The starting design was an 89-residue helical minibinder against a winged helix-turn-helix domain-containing protein from Clostridium. All structures and binding outcomes described here were predicted by computation, and none came from an assay.

Target sequence: MRNNAEVLSLSIDSLNYILDKLKLLDKGNIELIEFKKSIEALKTNDLKSLIINCEDDYKTKNNDKDLDYKKININYSKRTIYIDKKEVRLTPKEFDILYVLSSNRGTIFSKEEIYKAVWKTDYVVDDSNIMAHIRRLRKKIEKDPMNPEYIITIWGVGYKFN

Starting binder: SKERREIIREFRRYRRELRELLRETRREAKKASGKNKEILSLLAMALALILSALSQIDPGSVSAKQVKQLKKVIRSGRKILKKIIKQEQ

Co-folded model of the target and the binder:
Amino acid sequence: MRNNAEVLSLSIDSLNYILDKLKLLDKGNIELIEFKKSIEALKTNDLKSLIINCEDDYKTKNNDKDLDYKKININYSKRTIYIDKKEVRLTPKEFDILYVLSSNRGTIFSKEEIYKAVWKTDYVVDDSNIMAHIRRLRKKIEKDPMNPEYIITIWGVGYKFN
Amino acid sequence: SKERREIIREFRRYRRELRELLRETRREAKKASGKNKEILSLLAMALALILSALSQIDPGSVSAKQVKQLKKVIRSGRKILKKIIKQEQ
Repeated sequence: MRNNAEVLSLSIDSLNYILDKLKLLDKGNIELIEFKKSIEALKTNDLKSLIINCEDDYKTKNNDKDLDYKKININYSKRTIYIDKKEVRLTPKEFDILYVLSSNRGTIFSKEEIYKAVWKTDYVVDDSNIMAHIRRLRKKIEKDPMNPEYIITIWGVGYKFN
Repeated sequence: SKERREIIREFRRYRRELRELLRETRREAKKASGKNKEILSLLAMALALILSALSQIDPGSVSAKQVKQLKKVIRSGRKILKKIIKQEQ
């Protein structure tokens, strides 16, 4: 039984990821192809506006604005982070993971998604590497890494920035 | 207007149908194995994301085109579920 709150927030990026994974599974499967087409039609016609109305300001993520939330402050262009007004130094990979998650708040990213986005590759060599990076990142930015408030595990699905 | 009320009624109907489809998809995903389990799990995640978005929308702001497209999504998702149920028998 999953004890973590499994909160799935709709975002176009999360839905696109799901559809891409279905593409890998749907070779020759007409029903999956039809489902993907119906979702794509919804996206191009109306879903984007539905997602924007239901999520954080998607335009803020695209405008490269700094994050100022609770006690965390992130300057994306300078790649600097402050916790409670004190600078925290992250490795390049730790920052890139934080960037992917925090610039897409509410979007759930699987380990594979994070790996591909951060390592810029279609090949996943060792996705346990993501768990280790999340652990180290939590140790640096969470007040209590065992009860995180920024980087949330969605059990069985992946990670999101709260 | 009468048209607006019908659009709202159809939106609420399809939102309920989506919720039912999601519940059924999750139930069948627990029973399934291998590739079929992966497909149903991904389908359930997609349906859950769409349902979450719809639950936060004012029904009065929904267009007839959006309702029609939602119906197509439900139909296509149901076809996937039906086919996998048959394969698992």

The binder sat on the target through its second and third helices. Helix 2 laid mostly nonpolar side chains against target L15, I18, L22, L25 and F35. Helix 3 followed the target from E31 to D46, with salt bridges to E31 and E34. Each variant was compared with its parent, the best design up to that point.

## Variant 1: L49→I

Binder L49, in helix 2, rested against target S14 and L15. Engineered into the parent, L49→I was predicted to preserve binding. Isoleucine kept those contacts and added target S11, but the pose shifted, costing binder K35 its hydrogen bond to the backbone of target L25. Gains and losses may have canceled, and the edit was not kept.

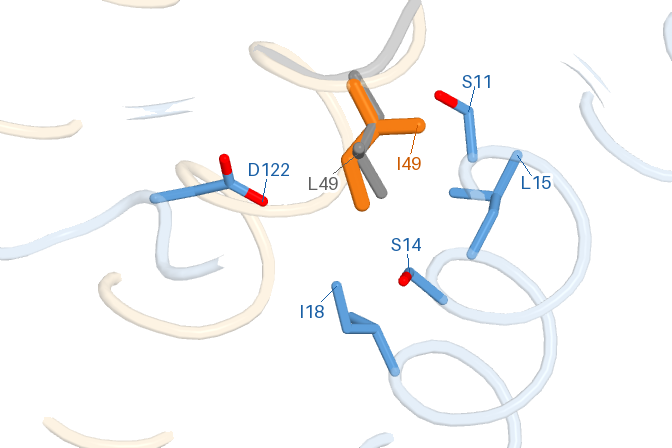
L49→I near target S11, S14 and L15, with the old binder laid onto the new pose; in close-ups the old side chain is gray, the new one orange and target residues blue. Here and below, any dashes link polar atoms that lie close in one sampled model; some don't hold up in repeat predictions, and the text doesn't count them.

## Variant 2: L49→N

The same leucine beside target S14 and L15 became a polar asparagine. The predicted grip neither tightened nor loosened. N49 hydrogen-bonded to S14 and still touched L15, suggesting that in this design the site accepted either polar or nonpolar contact. The parent stayed.

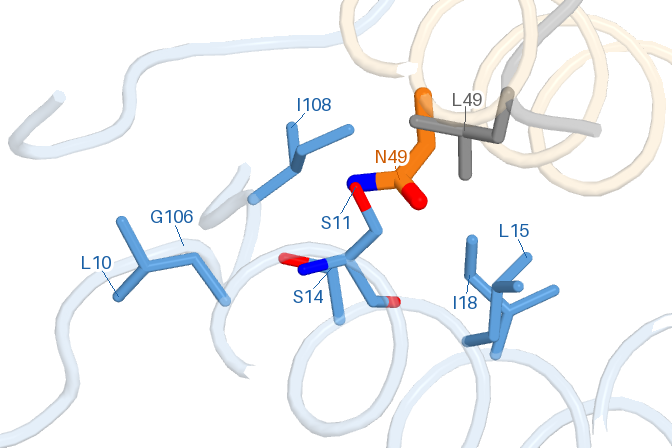
L49→N near target S11, S14, L15 and I18.

## Variant 3: K35→I, L42→W, Q66→K, K83→Y

In helix 2, binder K35 bonded to the backbone of target L25, and L42 nestled against target I18, K21 and L22. In helix 3, Q66 touched target D46 and K83 paired with target E31. Together the edits appeared to impair modelled binding and were dropped. No reliable pose emerged. Crowding by tryptophan or the loss of the lysines' polar bonds could have contributed, but neither was tested alone.

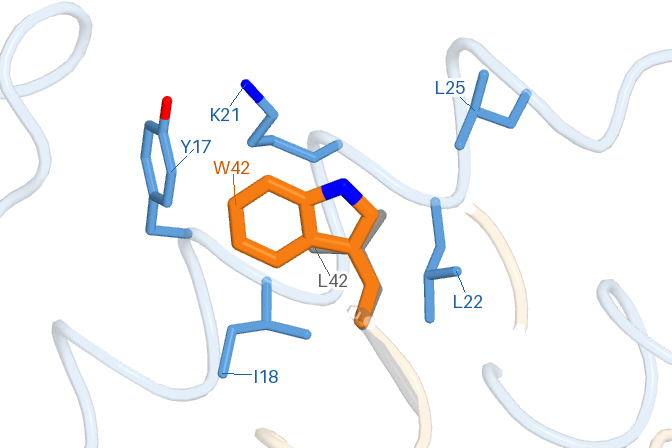
L42→W near target I18, K21 and L22, with the variant laid onto the earlier pose.

## Variant 4: E38→P, Q56→D, I57→Y, I80→R

Binder E38 and Q56, in helix 2, touched target L25 and C54 respectively. Loop residue I57 met target L50, and I80 in helix 3 lay against target E31, L32 and F35. The predicted effect was unfavorable, and the set was discarded. The placement of the binder became uncertain. Proline tends to disrupt helices and arginine is costly to bury, so either was a plausible cause.

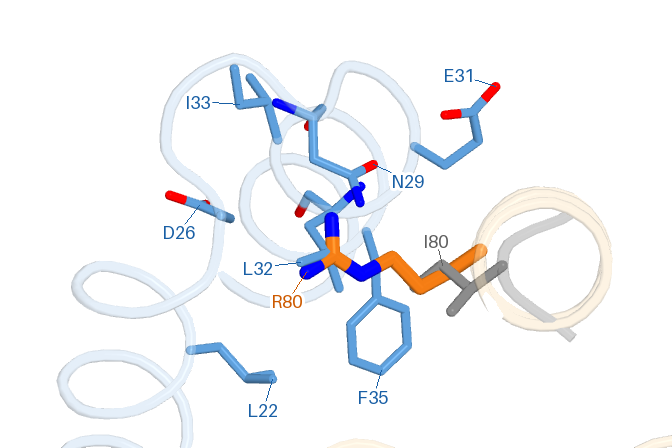
I80→R near target E31, L32 and F35, with the variant laid onto the earlier pose.

## Variant 5: I80→L

This edit moved the branch point of the binder side chain facing target E31, L32 and F35. With it, the binder was expected to bind more strongly, and it became the parent. The contacts did not explain the gain: L80 kept E31 and L32 but lost F35 as the pose shifted. Leucine's greater preference for helices may have helped.

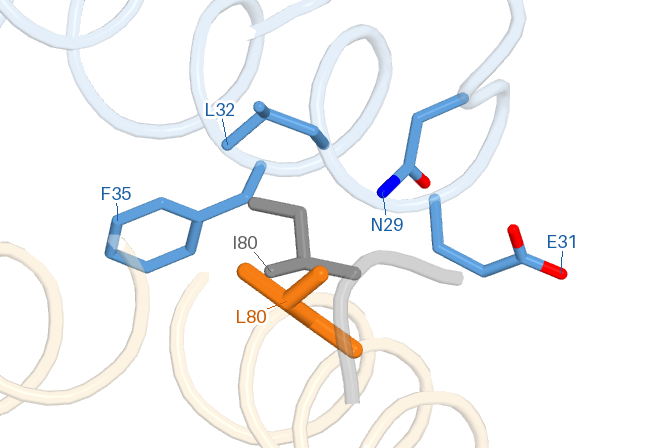
I80→L near target N29, E31, L32 and F35.

## Variant 6: L54→V

Binder L54, in helix 2, only grazed target L50. Introducing valine loosened predicted binding, so leucine stayed. V54 had no lasting target contact, although the shifted pose brought binder R26 and M45 to target E113. A shorter, beta-branched residue may have supported the binder's own fold less well.

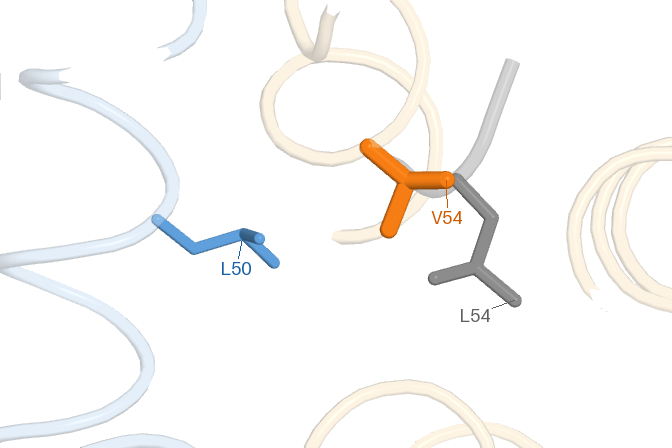
L54→V beside target L50.

## Variant 7: Q69→L

Binder Q69, in helix 3, brushed target A41, L42 and D46. The computed grip of the leucine variant was about the same. L69 sat more fully against A41 and L42, a reasonable nonpolar match that apparently added little on its own. The parent was unchanged.

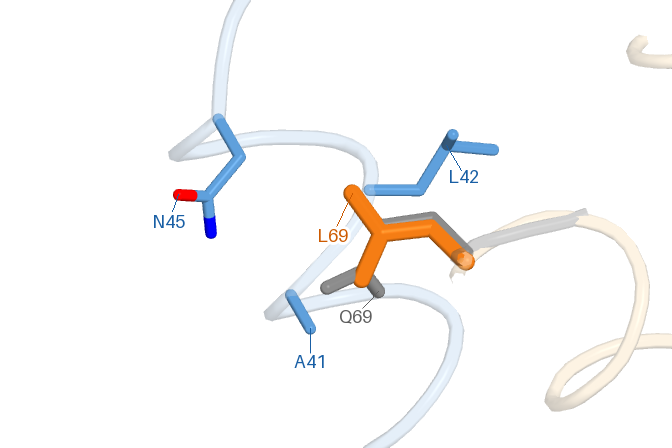
Q69→L near target A41, L42 and N45, with the old binder laid onto the new pose.

## Variant 8: M45→L, A46→Y, Q56→W, L80→R

In helix 2, binder M45 touched target I18, A46 faced target F35, and Q56 skimmed target C54. Binder L80 met target E31 and L32. The combination appeared to impair predicted binding severely and was rejected. No dependable pose remained. Tyrosine may not have fitted alanine's space, and arginine again replaced a nonpolar residue at 80, but the blame could not be assigned.

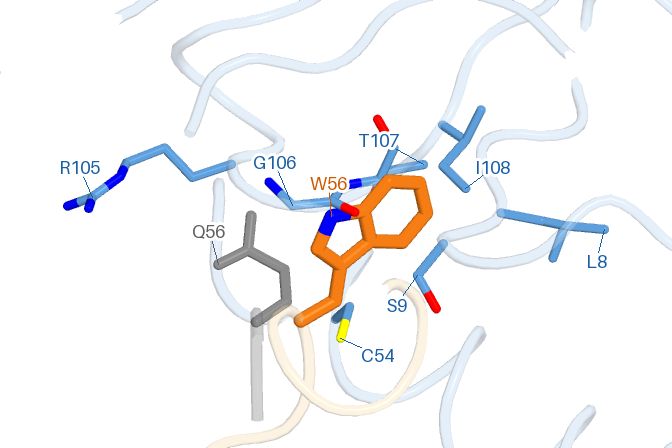
Q56→W near target C54 and R105 to I108, with the variant laid onto the earlier pose.

## Variant 9: K2→A

Binder K2, at the start of helix 1, made no persistent contact with the target. The computed effect of the edit was essentially null. Alanine also stayed clear of the target, which probably explained the indifference despite a shift in pose. It was not carried forward.

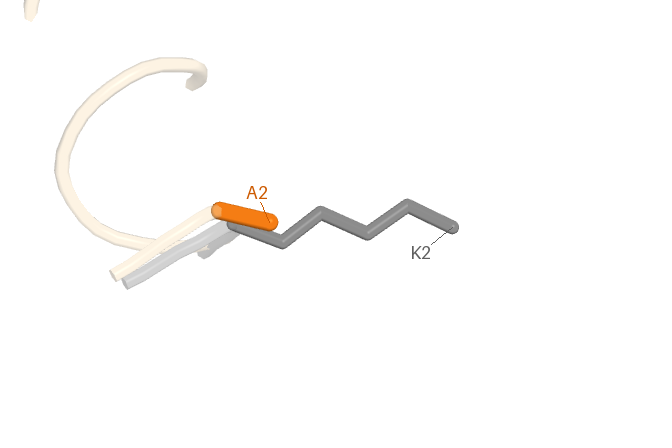
K2→A with the old binder laid onto the new pose and no target residue close enough to draw.

## Variant 10: S52→N, I57→A, Q69→L, K79→R

Binder S52, in helix 2, had no stable partner, while I57 leaned on target L50. In helix 3, Q69 lightly touched target A41, L42 and D46, and K79 grazed target E31 and E34. Edited this way, the binder was predicted to bind more strongly, and all four edits passed into the new parent.

N52 hydrogen-bonded to target T107 and the backbone of R105, a natural role for an amide beside a loop. A57 eased away from target L50, L69 settled against its neighbors, and R79 formed a salt bridge with target E34. In the shifted pose, binder R26 engaged target I108 and E113, and binder E38 reached target K116. This broader footprint may have produced the gain, though no single edit could be credited.

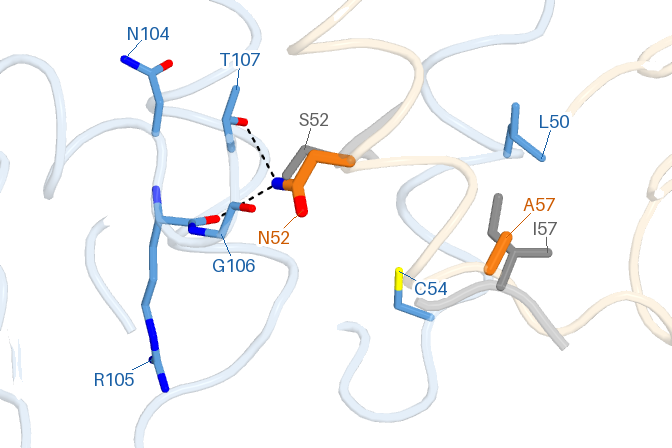
S52→N and I57→A near target L50 and N104 to T107, with the old binder laid onto the new pose.

## Variant 11: A44→Y, A48→N, S76→W, K83→H

In helix 2, binder A44 touched target E113 and A48 skirted target T107 and I108. In helix 3, S76 met target F35 and hydrogen-bonded to S38, while K83 paired with target E31. These edits greatly loosened modelled binding and were dropped.

N48 bonded to target E113, H83 bonded to N29, and W76 spread over E31, E34 and F35, while Y44 made only glancing contacts. However, the S38 bond and E31 salt bridge disappeared, as did binder R26's bonds to target I108 and E113. The larger side chains may have pushed the binder out of register.

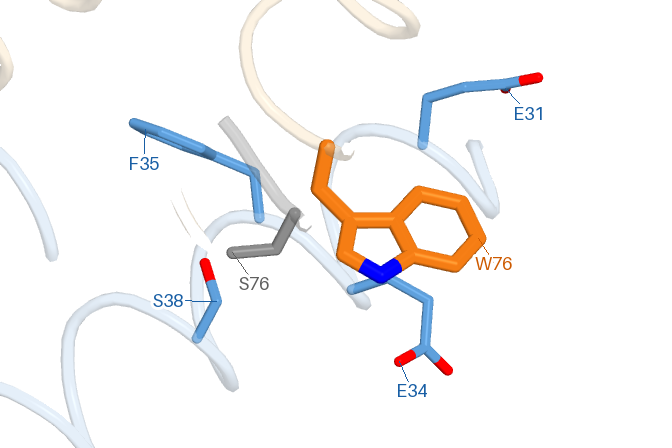
S76→W near target E31, E34, F35 and S38.

## Variant 12: L49→I

By now binder L49 touched target N104, T107 and F109 as well as S14 and L15. With isoleucine, the predicted grip tightened, and this variant became the parent. I49 kept all but T107, while binder S41 gained target K116 and binder D58 gained target I52. The same edit had been neutral in variant 1, so its value probably depended on the changed surroundings.

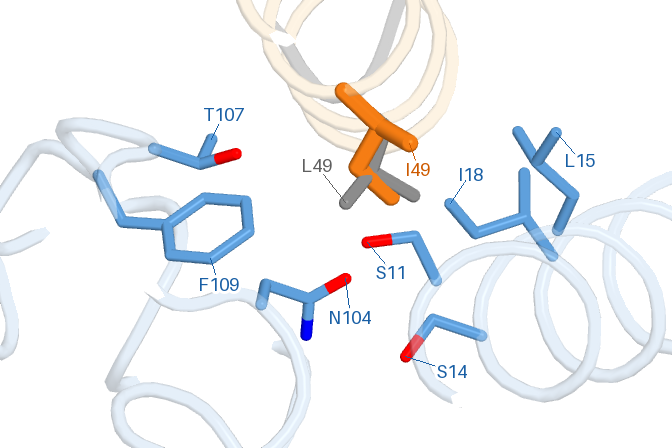
L49→I near target S14, L15, N104, T107 and F109.

## Variant 13: E38→D

Binder E38 touched target L25 and formed a salt bridge with K116, while lying near the like charge of target D122. Shortening it appeared to impair computed binding, so glutamate remained. D38 kept the salt bridge and escaped D122 but lost L25, and binder N52 lost its bond to target R105. Glutamate's reach and better helix propensity may have outweighed the repulsion.

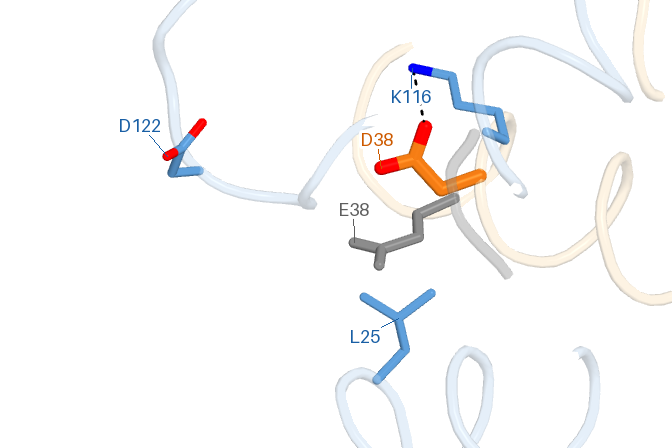
E38→D near target L25, K116 and D122.

## Variant 14: S41→I

Binder S41, in helix 2, touched only target K116. The predicted effect of isoleucine was strongly favorable, and it joined the parent. I41 lay against target E112, E113, K116 and V125, and binder K37 gained a salt bridge to E112. Charged side chains have nonpolar stems, and isoleucine probably filled a gap between those stems and the valine.

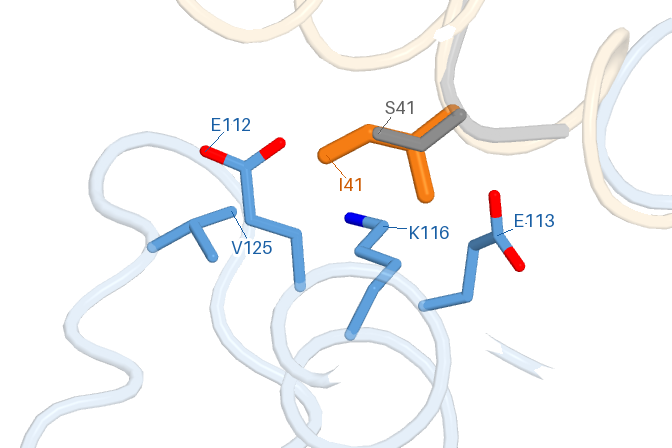
S41→I among target E112, E113, K116 and V125.

## Variant 15: R26→H, V62→L, K65→D, K72→R

Binder R26, in helix 1, bonded to the backbone of target I108 and paired with E113. Loop residue V62 grazed target L50, and in helix 3, K65 touched target D46 and K72 brushed target S38. With these edits the binder was expected to bind far less strongly, and none was kept.

H26 lay against target Y123 and V125 without arginine's bonds, and D65 lost contact with the target. L62 changed little, and R72 leaned on target S38. The pose shifted, and the salt bridges to target E112 and K116 broke. Removing positive charge opposite acidic residues was a plausible but unisolated cause.

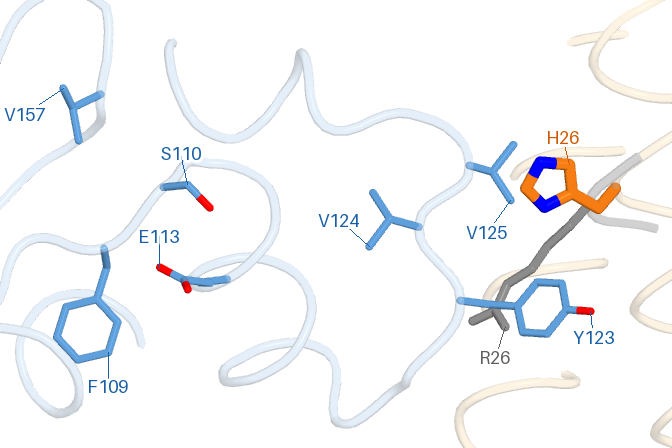
R26→H near target F109, E113, Y123 and V125.

## Variant 16: V62→A

Binder V62 made only a marginal contact with target L50. Trimming it to alanine preserved predicted binding. A62 lost that contact, and binder Q66 lost a hydrogen bond to the backbone of target D46, suggesting that neither contributed much. The parent was retained.

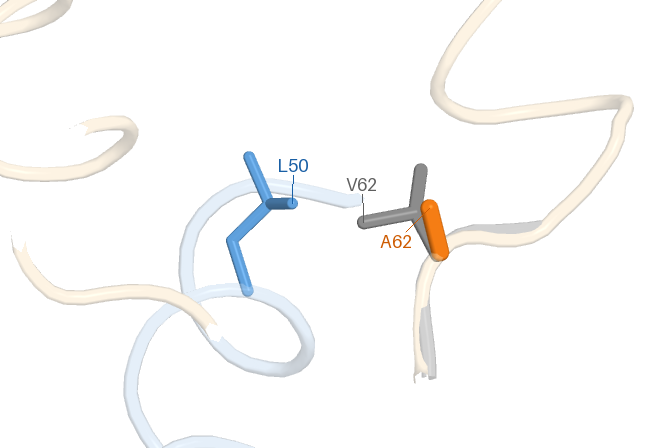
V62→A beside target L50.

## The resulting design

The best design was variant 14, which carried S41→I, L49→I, S52→N, I57→A, Q69→L, K79→R and I80→L. It was predicted to bind far better than the start, with a confidently modelled interface.

Final binder: SKERREIIREFRRYRRELRELLRETRREAKKASGKNKEILILLAMALAIILNALSQADPGSVSAKQVKLLKKVIRSGRRLLKKIIKQEQ

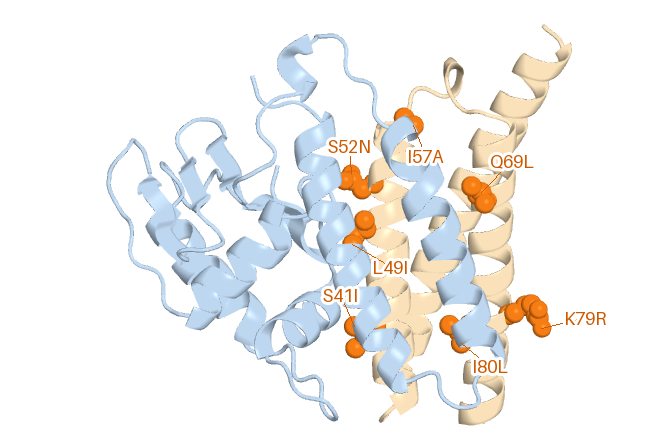
The final complex, with the target pale blue, the binder pale orange and side chains that differ from the start as orange spheres.

## What the target wants

The predictions favored a nonpolar core, with binder I39, L42, L43, M45, A46, L47 and V73 covering target I18, L22, L25, L32, F35 and I39. Single edits supported leucine at binder 80, isoleucine at 49 once it lay beside target N104 and F109, and above all isoleucine at 41, against target E112, E113, K116 and V125.

Around that core, the favored design placed long positive side chains at binder 26, 37 and 83, opposite target E113, E112 and E31. It also had glutamate at 38 for target K116, asparagine at 52 for the target R105 to T107 loop, and serine at 76 for target S38, although most of these were never tested singly.

The predictions disfavored shortening binder E38 or L54. With less certainty, because the edits came in groups, they also argued against proline in helix 2, arginine at 80, large aromatics at 42, 44, 46 or 76, and giving up positive charge at 26, 65 or 83.